Q: The target is a DUF3574 domain-containing protein from Asaia, possibly just one domain of it.

Its sequence is: MPTSGCMAQNILTNSREMLSITLAFGLTEPGGRAITASEWSDFLAREVTPRFPAGLSVVEAQGQWQDEPGGPVTHEPARLVWILTPRAVTLAPALAAIRDAYRKRFNQQSVGAFIHSGCASF

The starting design, a 68-residue minibinder, is: SDETKSLLDNKAYPILKKFEKRMGGNISEEVAERILELYETMHDHLENGEDEAAIKTLEELIKFLEEQ

Predicted structure:
């Protein structure tokens, strides 16, 4: 149910509702090949920046998980792309196109995505 | 198919971007909801392996945008 303002607007004055979008990109292909820094920079420049030219942040991250209970912890380098944006009719296809491009270029099963709405001021 | 999904997603973004620019940010909630409905319908067809119906849904979206 949409509202005309964000819920914490009385705390963060002069704020407006925006979407906080996080995309999570693993940097290891199936079979173990590392996706290089130059490949990552090229992907970002070709596929992400043109769709979100107003701005984005890239965070270097390390994912970890266990494939089996009690087994060793597996680590994978990752990049998180954080985008703060108002709603727009282009968002769904923009995110789909970015995620599709990464999946196909680097043989990934998925690209993680999380979206949260909140109050933002600049 | 994955080929069709990629093709349609890559076509949808520039079409909607041009529409957004043409409207100057003046897109009613009703129009925005219809756009999302058609986009979701297109993806539902793709998930069900109904590539031809997904393509027709994108064509329907394009026609809707032209009518605005």
């Amino acid at each position: 149910m949409p509202t005309s303002g964000c819920m914490a607007q009385n705390i963060l004055t002069n704020s407006r509702e925006m979407l906080s979008i996080t995309l999570a990109f693993g940097l290891t292909e199936p079979g173990g090949r590392a996706i290089t820094a130059s490949e990552w920079s090229d992907f970002l420049a070709r596929e992400v920046t043109p769709r979100f030219p107003a701005g984005l942040s890239v965070v270097e991250a390390q994912g970890q998980w266990q494939d089996e209970p009690g087994g060793p912890v597996t680590h994978e380098p990752a990049r998180l792309v954080w985008i703060l944006t108002p709603r727009a009719v282009t968002l769904a296809p923009a995110l789909a196109a970015i995620r599709d491009a990464y999946r196909k270029r680097f043989n990934q099963q998925s690209v993680g995505a999380f979206i949260h709405s909140g109050c933002a001021s600049f | 198919s994955d080929e069709t999904k990629s093709l349609l997603d890559n076509k949808a973004y520039p079409i909607l971007k041009k529409f957004e620019k043409r409207m100057g940010g003046n897109i009613s909630e009703e129009v925005a909801e219809r756009i999302l409905e058609l986009y979701e319908t297109m993806h539902d067809h793709l998930e069900n392996g109904e590539d031809e119906a997904a393509i027709k849904t994108l064509e329907e979206l394009i026609k809707f945008l032209e009518e605005q």

What is the site like?

A: It is mostly helical. Target residues A88, V89, T90, A92, P93, A94, A96 and A97 form a largely nonpolar surface, joined by P50 and the charged R51, D100, R103 and K104. All structures and binding effects here are computed, not measured.

Q: Binder A32, in helix 2, only grazes target V89. Which direction does binding move with A32→Q?

A: Nowhere; the prediction stays about flat. Glutamine rests against V89, and binder L16 and Y39 gain contacts, but these apparently add little. The parent sequence, meaning the best design so far, is unchanged.

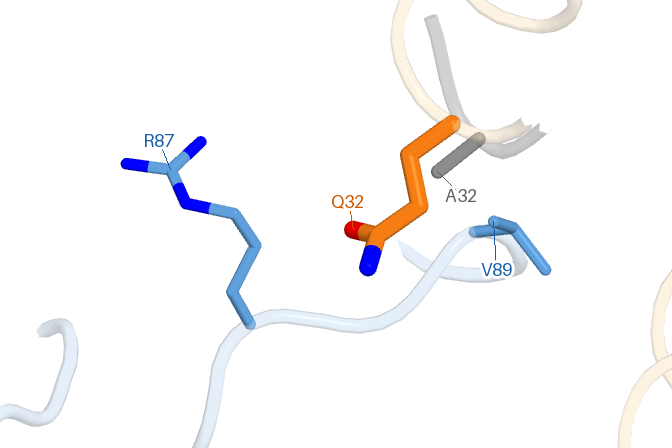
A32→Q near target R87 and V89, with the old side chain gray, the new one orange and target residues blue. The close-ups each come from a single predicted structure, whose polar contacts are dashed; the description keeps to bonds found in a majority of the models.

Q: Is binding preserved, improved or reduced following A32→W, at that same light contact?

A: Preserved, in the prediction. Tryptophan lies against target R87, A88 and V89, and binder S6 gains a hydrogen bond to target K104. The contacts don't explain why this brings no benefit. A32 stays.

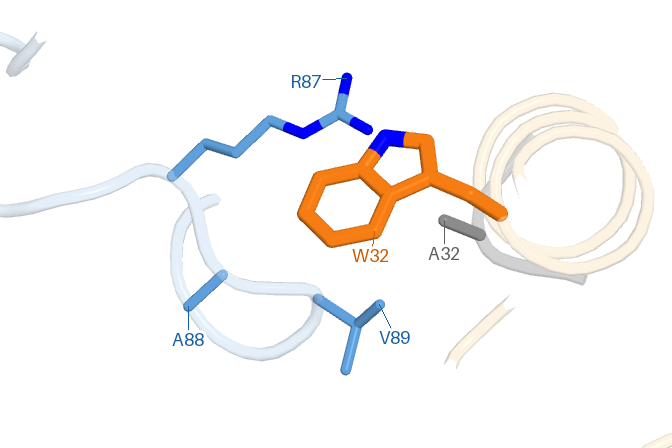
A32→W beside target R87, A88 and V89.

Q: Binder K5, in helix 1, forms a salt bridge with target D100 but sits near the positive R103. Does the K5→F variant bind more tightly than the parent sequence?

A: No, it is predicted to bind about as tightly, so K5 stays. Phenylalanine leans on D100, and relief from repulsion may offset the lost bridge.

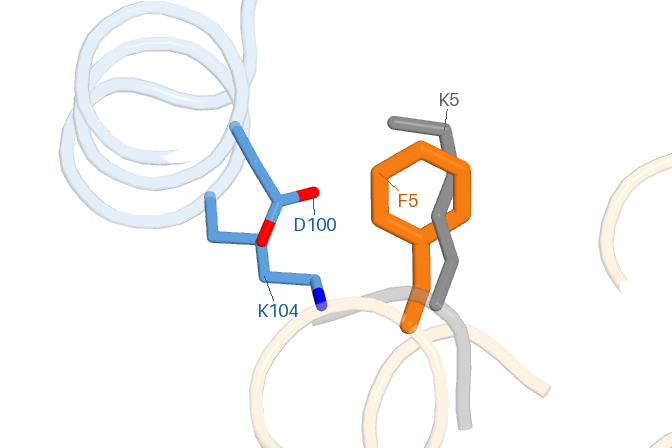
K5→F with target D100 and K104.

Q: Binder Y13, in helix 1, contacts target R51, T90, P93 and A94. Does Y13→F undermine what the parent sequence already does well?

A: Yes, predicted binding weakens, and Y13 is kept. The variant has no reliable placement on the target. Only the hydroxyl is removed, which suggests it matters, though no specific hydrogen bond is evident.

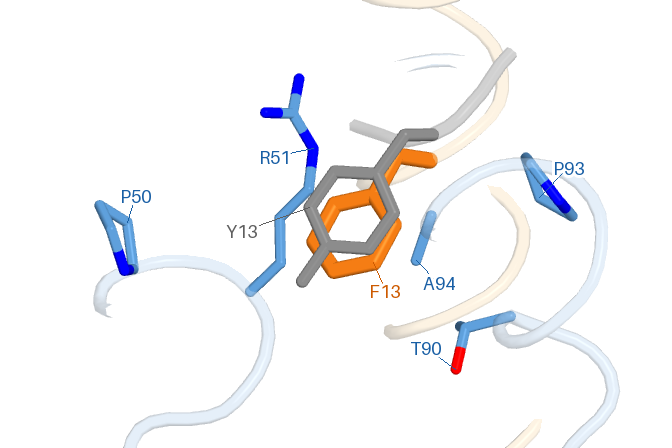
Y13→F among target R51, T90, P93 and A94.

Q: Binder L16, also in helix 1, sits against target P93. Does L16→G favour binding or disfavour it?

A: It disfavours binding in the model and is dropped. The binding geometry becomes uncertain. Glycine removes the nonpolar side chain and may also loosen the helix.

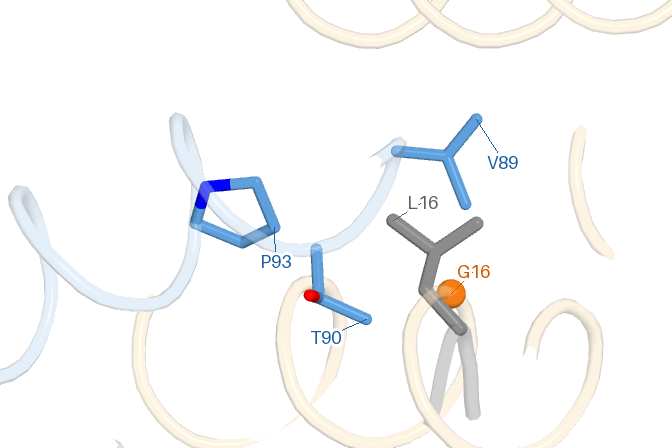
L16→G overlaid on the parent pose, with target V89, T90 and P93.

Q: Binder Y39, in helix 2, covers target A92 and P93. Is binding lower or higher after Y39→L?

A: Neither; it is predicted to be essentially the same, and Y39 remains. Leucine only brushes target V89, A92 and P93, but binder L16 now reaches V89, perhaps compensating.

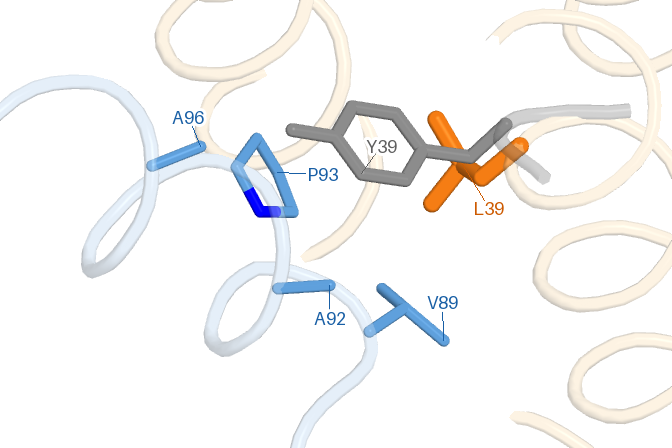
Y39→L facing target V89, A92, P93 and A96.

Q: Binder D9, in helix 1, touches target A96 and lies near the similarly negative D100. Which way does binding move with D9→R?

A: Predicted binding stays level, so the mutation is not adopted. Arginine keeps the A96 contact and forms a salt bridge with D100, while binder K5 loses its own. One bridge seems simply to replace another.

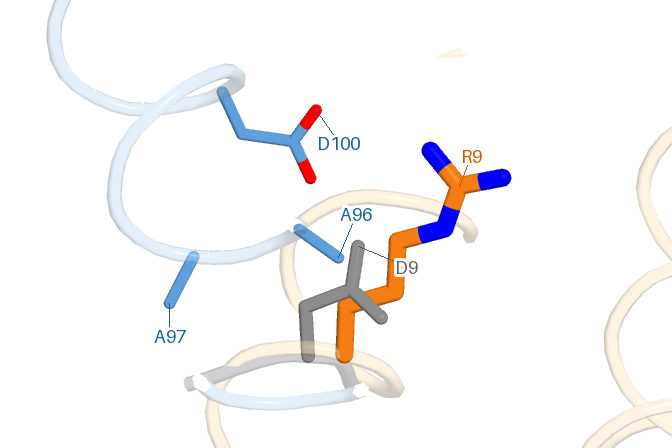
D9→R with target A96, A97 and D100.

Q: Return to binder Y13, against target R51, T90, P93 and A94. Is binding preserved, improved or reduced following Y13→I?

A: Reduced, by prediction, with no dependable bound arrangement. The shorter, branched isoleucine probably cannot span that surface, and like phenylalanine it lacks the hydroxyl. Tyrosine stays.

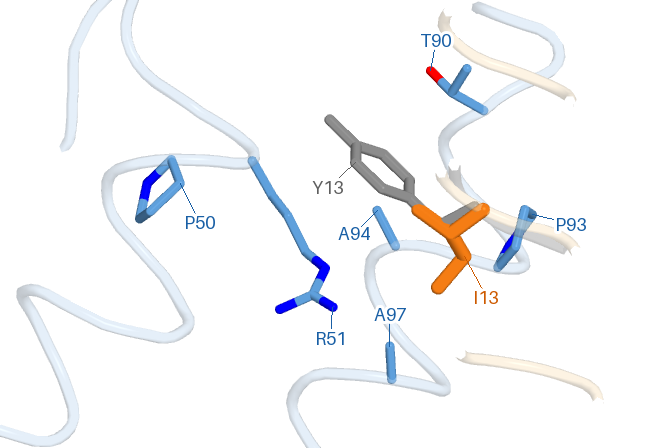
Y13→I overlaid on the parent pose, with target R51, T90, P93 and A94.

Q: Binder Y39 still meets target A92 and P93. Does the Y39→F variant bind more tightly than the parent sequence?

A: Yes, it is predicted to bind far more tightly, and it becomes the parent sequence. F39 keeps both contacts and adds target A96, while binder D9 now touches target D100. This nonpolar patch probably suits a ring with no hydroxyl to bury. Leucine also lacks one, but makes only slight contact.

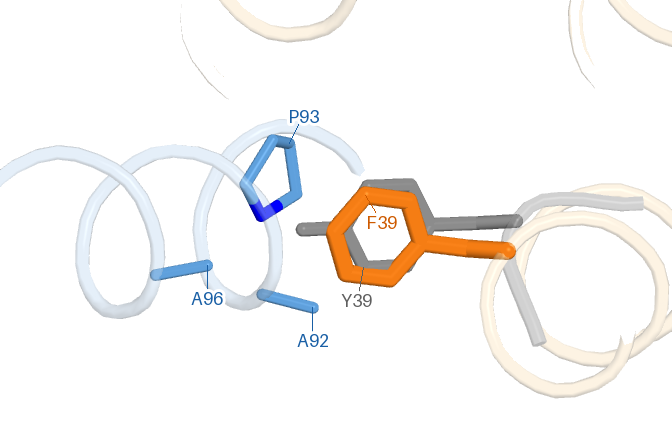
Y39→F against target A92, P93 and A96.

Q: Binder E20, in helix 1, rests on target T90. Does E20→S undermine what this parent sequence does well?

A: Yes, severely in the prediction, so E20 is retained. No trustworthy pose emerges. Serine may be too short to reach T90, and it is less favourable in helices.

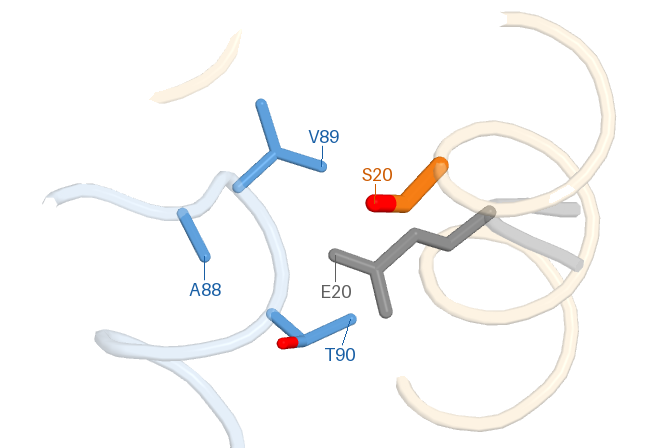
E20→S near target A88, V89 and T90.

Q: Binder H43, in helix 2, just skims target A96. Does H43→L favour binding or disfavour it?

A: It strongly disfavours modelled binding and is discarded. The binder can no longer be placed with confidence. So faint an original contact doesn't explain so large a loss.

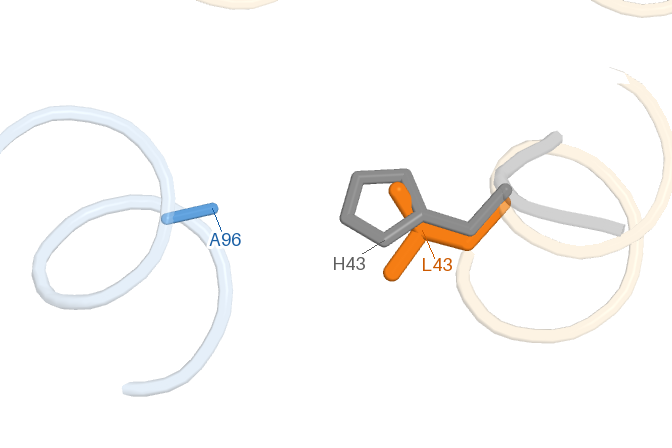
H43→L overlaid on the parent pose, with target A96.

Q: Binder A32 still grazes target V89. With F39 present, is binding lower or higher after A32→Q?

A: Neither; computed binding is about the same, and alanine stays. Both Q32 and binder E20 settle against V89, but extra contact with this loop residue seems to count for little.

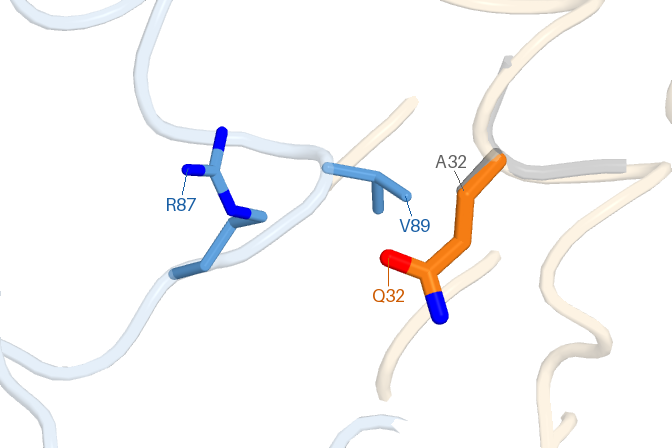
A32→Q beside target R87 and V89.

Q: Binder L36, in helix 2, has a glancing contact with target A92. Which direction does binding move with L36→I?

A: Downward, in the prediction, so leucine is kept. Isoleucine makes no consistent target contact. Its branching next to the backbone may disturb the helix or the binder's own packing.

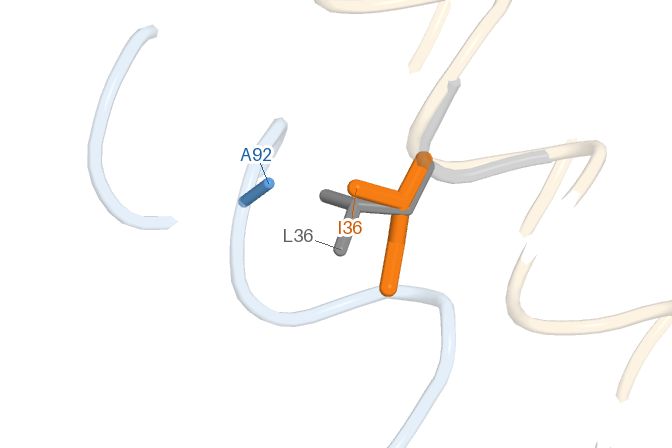
L36→I near target A92.

Q: Binder F39 lies over target A92, P93 and A96. Is binding preserved, improved or reduced following F39→D?

A: Greatly reduced, the model predicts, and F39 stays. The bound arrangement is uncertain. Aspartate probably fails because it removes the ring and puts a charge against a nonpolar patch.

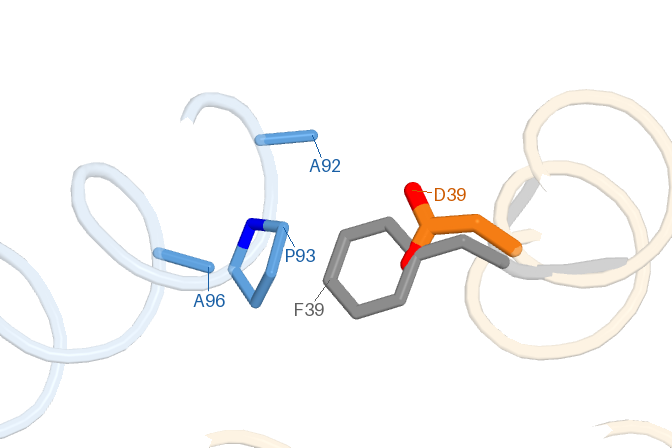
F39→D overlaid on the parent pose, with target A92, P93 and A96.

Q: Binder L16 contacts target P93. Does the L16→K variant bind more tightly than the parent sequence?

A: No, far less tightly by prediction, and it is set aside. It finds no convincing position on the target. Together with the glycine result, this suggests a need for nonpolar bulk here.

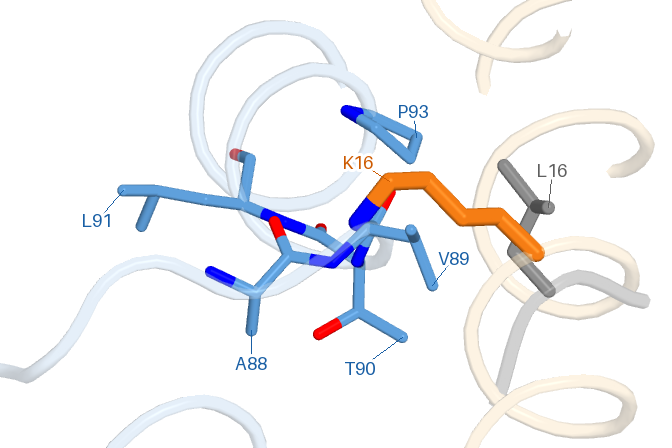
L16→K overlaid on the parent pose, with target V89, T90 and P93.

Q: Binder D9 now touches target A96 and the like-charged D100. Does D9→L undermine what the parent sequence does well?

A: No, it builds on it: predicted binding improves, and this variant becomes the parent sequence. Leucine keeps both contacts. Binder S6 gains a hydrogen bond to D100, while binder K5 loses its salt bridge. Arginine also removed the repulsion, without benefit, so leucine's nonpolar fit probably contributes.

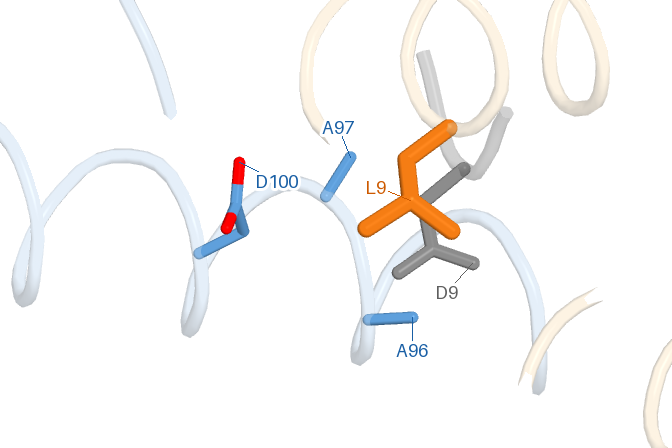
D9→L against target A96, A97 and D100.

Q: With L9 and F39 in place, does A32→Q, at the binder's slight contact with target V89, favour binding or disfavour it?

A: Neither, it seems from the prediction, so A32 remains. Glutamine again makes fuller contact with V89, suggesting a tolerant position with little to offer.

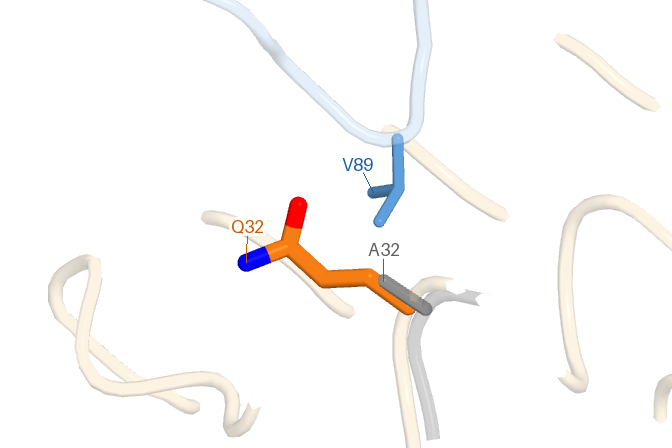
A32→Q next to target V89.

Q: Binder K5 now rests against target D100, still near R103. Is binding lower or higher after K5→R?

A: Neither; it is expected to be essentially the same, and K5 stays. Arginine keeps the contact and restores a salt bridge with D100, but remains close to the positive R103, which may limit any gain.

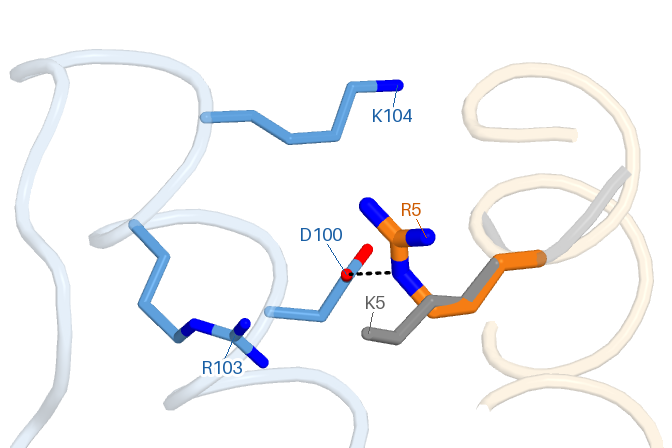
K5→R with target D100, R103 and K104.

Q: Which design is best overall?

A: The one carrying D9→L + Y39→F. It is predicted to bind far better than the starting design, with a confidently modelled interface.

Its sequence is: SDETKSLLLNKAYPILKKFEKRMGGNISEEVAERILELFETMHDHLENGEDEAAIKTLEELIKFLEEQ

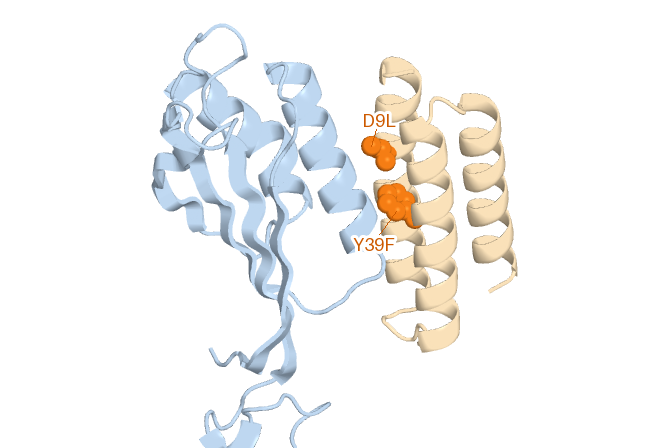
The whole final complex, with the target pale blue, the binder pale orange and the changed side chains, L9 and F39, as orange spheres.

Q: What does this target want from a binder?

A: The predictions favour nonpolar side chains over its alanine and proline surface: binder F39 on target A92, P93 and A96, binder L16 on P93, and binder L9 on A96 beside D100. They also favour tyrosine at binder position 13, spanning target R51, T90, P93 and A94, and glutamate over serine at position 20. Binder L36 and H43 are worth keeping despite their slight contacts.

Around these, binder S6 hydrogen-bonds to target D100 and K104, and binder N10 to target R51. Binder K17 meets target T90, and binder I27 and I35 meet target V89, though no mutation tests these supporting positions.

Extra contacts at binder position 32 and rearranged salt bridges to target D100 bring no clear predicted gain. The predictions argue against aspartate or a return to tyrosine at binder position 39, glycine or lysine at 16, and phenylalanine or isoleucine at 13.